# Designing a minibinder for nucleoid-associated protein COX48_04675

The target is the bacterial nucleoid-associated protein COX48_04675.

Target sequence: MKQAQEMQKKMEETQEKLKDIIVDASTGGGMVTVKMNCKMDVIDIDIKEEVIKAEDKEILKDLLISAFNEAKRKAESVAQENIGKITGGMNLPGL

Starting binder: SDEVLEELEEAVGEYFSGFLEAQRAADKAFRRLMELVLEAVDDGDLEALKEVVEHAEEIFEEADEIHEVLNEKMKRVVEAWEEYEEAEEND

Predicted complex (target, then binder):
Amino acid sequence: MKQAQEMQKKMEETQEKLKDIIVDASTGGGMVTVKMNCKMDVIDIDIKEEVIKAEDKEILKDLLISAFNEAKRKAESVAQENIGKITGGMNLPGL
Amino acid sequence: SDEVLEELEEAVGEYFSGFLEAQRAADKAFRRLMELVLEAVDDGDLEALKEVVEHAEEIFEEADEIHEVLNEKMKRVVEAWEEYEEAEEND
């Protein structure tokens, strides 16, 4: 009884904690930066004026794609690591 | 005792199935956000880009709802686990 209630409390705390954990990814030497929390919300996108004004939009698109994908990968890794700690600590019978 | 263990296993399975569903919903929302951002860049529409970023939370709303359901599924796991422990203590 005490162990199951403690696990529920840990799971709730971890899920709230993931909202507060921020990861970021920068590309183009800092020209594009994407920030996410670990519940997969995008918190901020910063794009330097120099790359916005560039004649070739493909450069900006490539930098954005790279920054988005890297930020997502970091956020997924943090979330899976934190959730895996809780589920890996379960002492469930028959599992 | 076998019945209680089966209920616990079912509750755990439902929790992890819901977790995968939440991950898929978040991935879908993320890809949709990226698509909207890239479209705004392609159109040269800085105002649309700002609008997409400012309203990004609406895109993730479905994933957030699935996440709330996970809390209810975890409560069911806890209840089934407690019933299993009580049944084993009375044997």

Every structure and binding outcome here is a computational prediction, not the result of an assay.

## The patch around target M40

So here's the deal with the binder's F60D variant: it is predicted to bind worse than the starting design. F60, on the binder's second helix, lies against target M40. Aspartate gives up that hydrophobic contact and puts a negative charge beside target D41, both plausible costs. Binder E85 also loses its hydrogen bond to the target M1 backbone. The starting design remains the current lead.

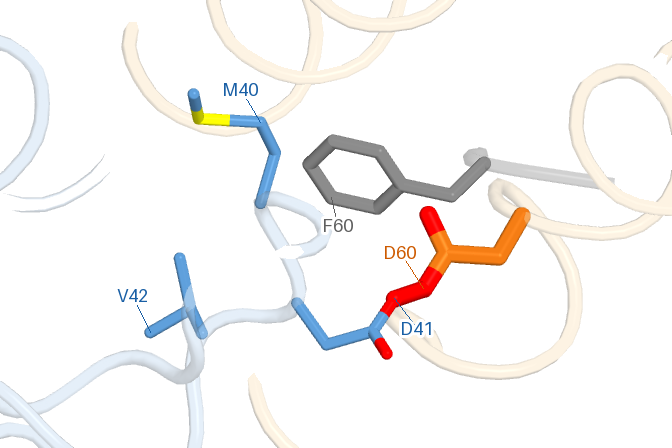
F60D beside target M40, D41 and V42, with the old side chain in gray, the new one in orange and target residues in blue. Each close-up shows one of several predicted models, with close polar atoms joined by dashes; the text follows the consensus of the predictions, so the two can differ.

Together, E9L, V41I, F60H and D64E make predicted binding weaker, and the model cannot place this binder with confidence. In the current lead, binder V41 rests on target L60 and K61, where isoleucine would need more room. Histidine would offer target M40 a more polar ring than F60 does. Either could matter, but we can't separate the replacements, and we keep none.

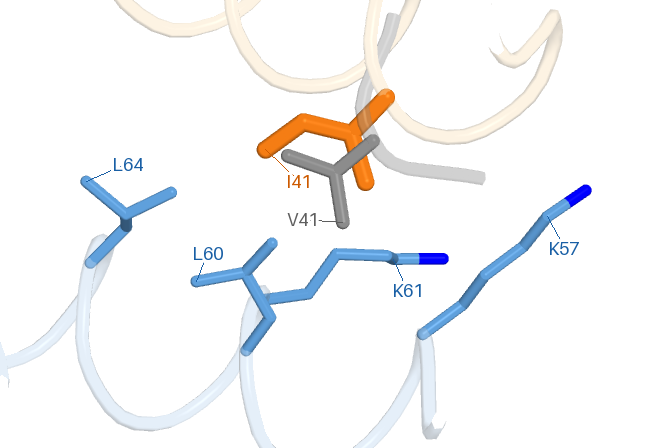
V41I near target K57, L60, K61 and L64.

Given M34E, L49I, V52T and H67R, the model would expect improved binding. Binder H67 simply leans on target K39, whereas the longer arginine also hydrogen-bonds to its backbone, despite their like charges. Binder I49 now meets target I45, E34 keeps methionine's contact with target F68, and position 52 still has no lasting partner. Elsewhere, binder R31 gains a hydrogen bond to target N69. The credit belongs to the group, which gives us a new current lead.

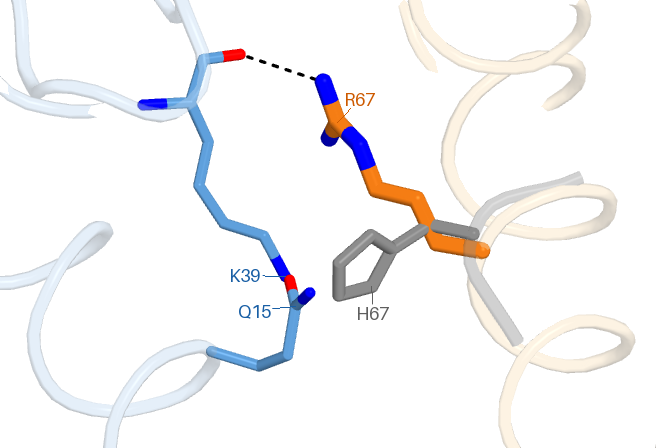
H67R with target Q15 and K39.

## Toward the two ends of the target chain

Here's the deal with L33I, V77A and W81L: the design is predicted to bind better. Binder I33 keeps leucine's contacts with target V42 and F68, and position 77 still only grazes the target. L81 holds on to target Q3, A4 and M7 but gives up tryptophan's contact with L92. Meanwhile, binder Y15 settles against target M11 and I86, and binder F16 against target I83. Perhaps smaller side chains let those rings seat more closely. This becomes the current lead.

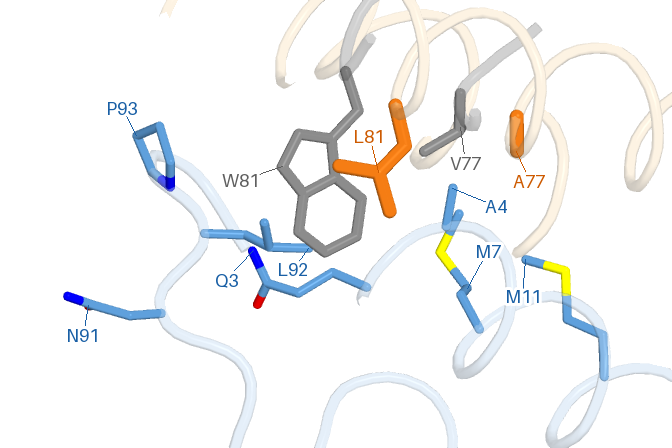
W81L and V77A among target Q3, A4, M7, M11 and L92.

F16H, E34K and D42P make predicted binding far weaker, with no reliable placement of the binder. In the current lead, binder F16 covers target I83, I86 and T87, a largely hydrophobic surface that should suit histidine less. Binder D42 forms a salt bridge with target K61, which proline cannot do, and proline may also distort the helix. E34K reverses a charge beside target F68. We can't say which matters most, and all are dropped.

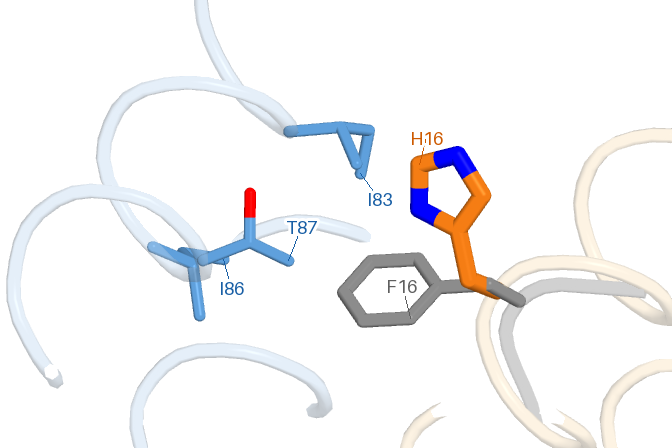
F16H facing target I83, I86 and T87.

Given Y15F, D27N, V53T and L70K, the model would expect diminished binding. Binder F15 keeps tyrosine's contact with target I86 but loses M11. Neutral N27 gives up the salt bridge to target K72, and polar T53 only brushes target I45, which valine rested against. Position 70 remains marginal. Binder F16 also slips off target I83 and I86, so the cost may be spread across the interface. The current lead stands.

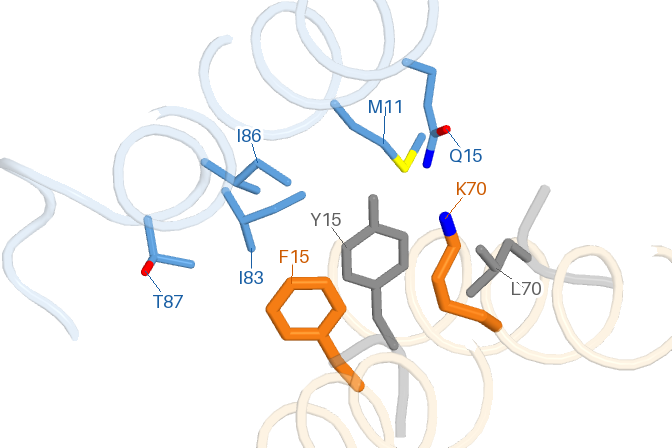
Y15F and L70K near target M11, Q15, I83 and I86.

Now the deal with F19Y: it is predicted to bind about the same. Binder F19 touches target L18 and I83, and tyrosine keeps only I83. Elsewhere, binder V37 gains target I45 while binder F16 loses target I86. The added hydroxyl seems tolerated without bringing any benefit, so we stay with phenylalanine.

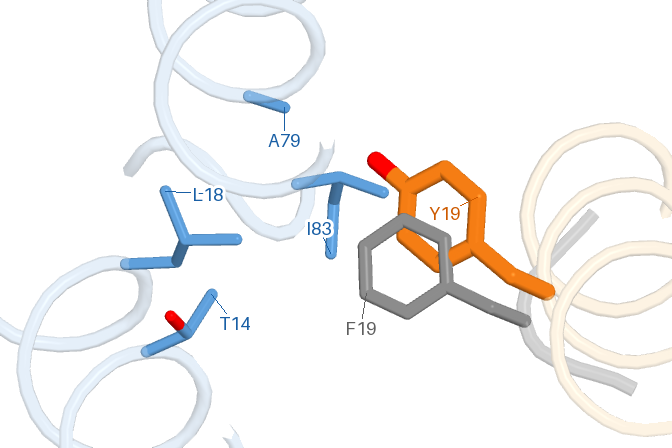
F19Y among target T14, L18, A79 and I83.

## The target's C38 to V42 loop and the helix beside it

L46M, F60S and A77S make predicted binding much weaker. Binder M46 retains target I52 and adds E49, while position 77 remains at the fringe. But serine at binder position 60 leaves target M40 and D41 and hardly reaches V42. Since F60D alone also fared worse, the missing ring is a reasonable suspect, though it isn't isolated here. We keep the current lead.

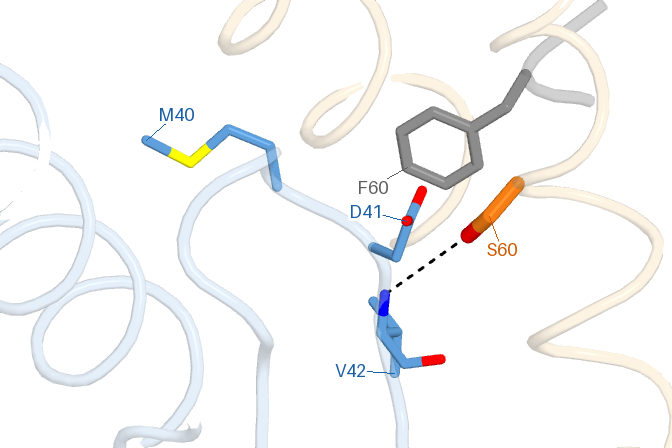
F60S beside target M40, D41 and V42.

Given Y15F, L38N and R67E, the model would expect sharply diminished binding, and it finds no trustworthy arrangement. In the current lead, binder L38 nestles against target K61, L64 and I65, a poor setting for polar asparagine. Binder R67 has a salt bridge with target D41, which glutamate would turn into repulsion. Y15F removes a hydroxyl from the ring lying on target M11 and I86. The blame is unresolved, and nothing carries forward.

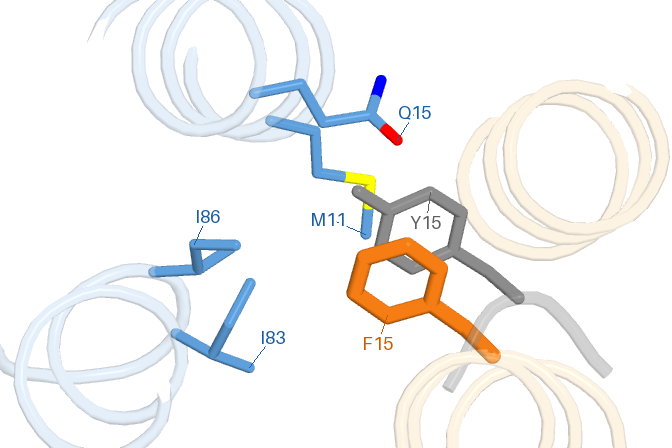
Y15F with target M11, Q15, I83 and I86.

Here's the deal with A26D, F30Q and L38Y: predicted binding is far worse, again without a dependable complex. Binder A26 sits against target M40, and binder F30 against target M36, V42, F68 and K72. The replacements would push a charge and a polar amide into mostly hydrophobic surroundings, while tyrosine would add bulk against target L64 and I65. Any of these could hurt, and the current lead is unchanged.

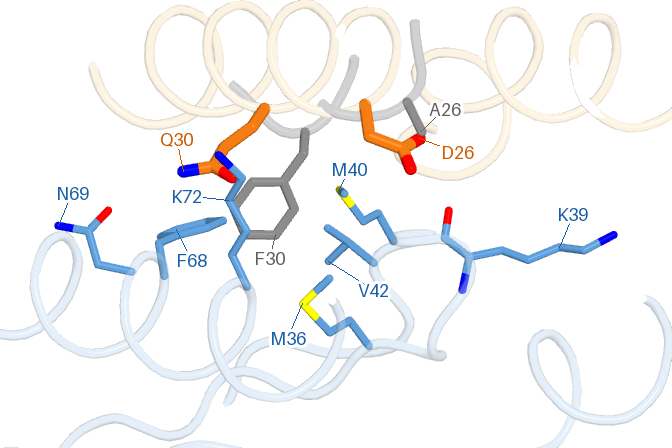
F30Q and A26D near target M36, M40, V42, F68 and K72, with the variant laid onto the earlier design's pose.

F30A on its own makes predicted binding stronger. Where binder F30 presses into target M36, V42, F68 and K72, alanine only skims the surface. Yet binder Q23 now hydrogen-bonds to the target C38 backbone and lies against K39, even as binder R31 loses its bond to target N69. One reading is that a small, nonpolar side chain lets the helix settle differently against the loop, which glutamine might not allow. This is our new current lead.

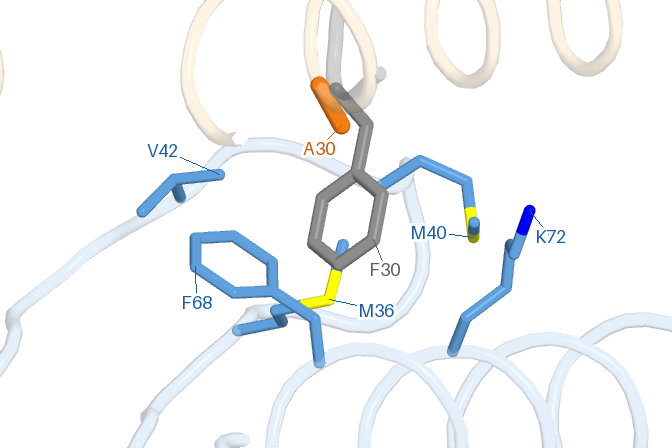
F30A facing target M36, M40, V42, F68 and K72.

Given Q23Y, L38Y, D42F and E82V, the model would expect greatly diminished binding, and the binder's position becomes uncertain. Tyrosine replaces the binder amide that bonds to target C38, and phenylalanine removes the acid paired with target K61. Binder position 38 again takes a bulky ring, and valine shortens the side chain reaching target M1 and A4. Without a reliable structure these are only possible causes, and we keep none of the replacements.

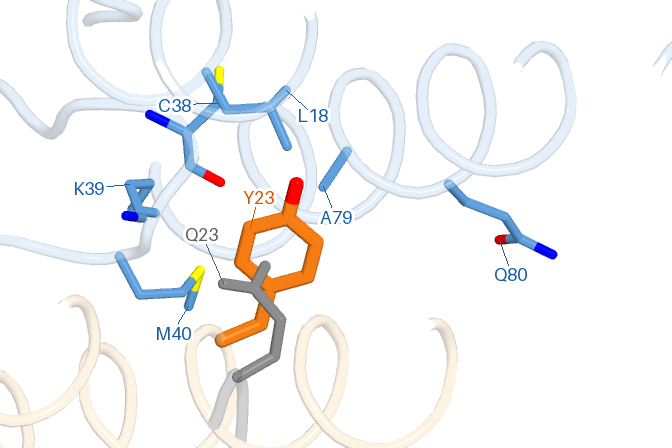
Q23Y near target C38, K39 and M40, with the variant laid onto the earlier design's pose.

## Polar contacts along the rim

So, the deal with F19L, R67K, L70E and E85Q: the design is predicted to bind far worse. Binder L19 no longer holds target L18 or I83. K67 keeps the positive charge but loses both the bond to the target K39 backbone and the salt bridge with D41, suggesting that arginine's shape matters. Q85 loses glutamate's hydrogen bonds to the backbone of target M1, Q3 and A4, and E70 finds no stable partner. With the losses so widespread, no single culprit emerges, and the current lead stays.

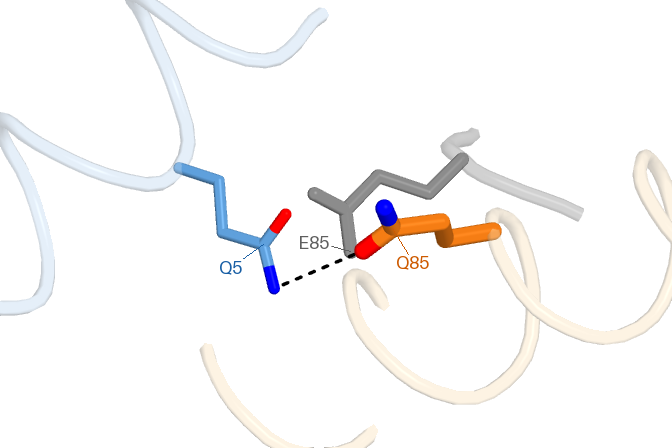
E85Q near target Q5, with the old binder laid onto the new pose.

Q23W alone makes predicted binding far weaker. Tryptophan rests on target M40, A75, E76 and A79, but it abandons glutamine's hydrogen bond to the target C38 backbone and its contact with K39. Binder Y15 also loses target I86. That backbone bond seems to be worth more than the extra surface, which would fit the design containing Q23Y too. We keep glutamine.

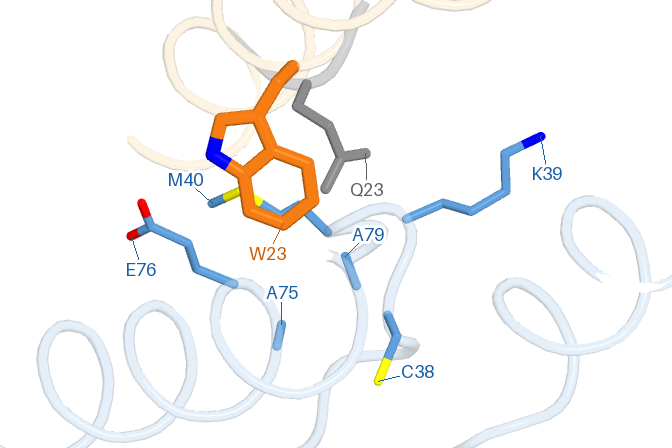
Q23W among target C38, K39, M40, A75, E76 and A79.

Given D42S, F60L and E82M, the model would expect severely diminished binding, and it settles on no convincing complex. Serine at binder position 42 cannot form the salt bridge to target K61. Leucine is hydrophobic but lacks the flat face that binder F60 presents to target M40 and D41, and methionine removes a charge near the target's N-terminus. Their effects remain entangled, and all are set aside.

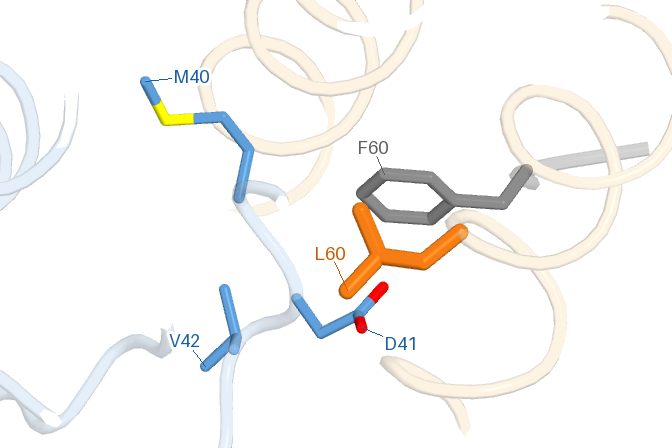
F60L beside target M40, D41 and V42.

And the deal with D27E, L46M and V53L: this design is predicted to bind better. Binder E27 trades aspartate's salt bridge with target K72 for contact with M40, while staying near the like-charged E76. Binder M46 and L53 keep their positions' contacts with target I52 and I45, and binder L81 picks up target L92. Longer side chains may fill these spaces more snugly, though none is tested alone. All three carry forward.

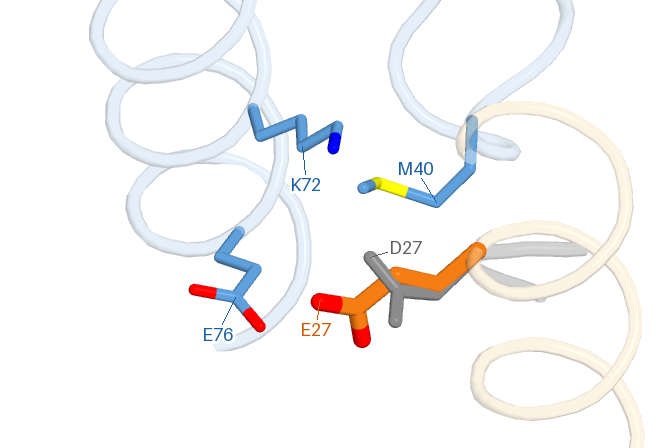
D27E with target M40, K72 and E76.

## The whole interface

That design is the best overall, with a confidently modelled interface and far better predicted binding than the start. It carries D27E, F30A, L33I, M34E, L46M, L49I, V52T, V53L, H67R, V77A and W81L.

Final binder: SDEVLEELEEAVGEYFSGFLEAQRAAEKAARRIEELVLEAVDDGDMEAIKETLEHAEEIFEEADEIREVLNEKMKRAVEALEEYEEAEEND

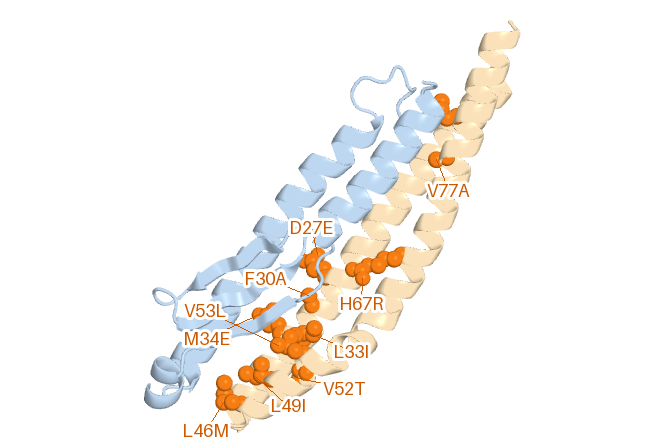
The whole final complex, with the target in pale blue, the binder in pale orange and side chains that differ from the start as orange spheres.

So what does this target want? The predictions favor hydrophobic coverage along both binder helices. Aromatic rings at binder positions 15, 16 and 19 cover target M11, L18, I83 and I86, and F60 lies on target M40. Aliphatic binder residues I33, V37, L38 and V41 meet target V42, L60, L64 and I65, while M46, L53 and L81 reach target I52, I45 and M7. At binder position 30, the predictions prefer alanine to phenylalanine.

Around that core, they favor well-placed polar groups: binder Q23 and R67 for the backbone of target C38 and K39, and binder E85 for the backbone near the target's N-terminus. Binder R67, D42 and E34 pair with the opposite charges of target D41, K61 and K72.

The clearest things to avoid, each tested alone, are an aspartate at binder position 60 and a tryptophan at 23. Grouped replacements suggest, less firmly, avoiding polar residues on the hydrophobic face, a bulky ring at binder position 38, and the loss of D42 or R67.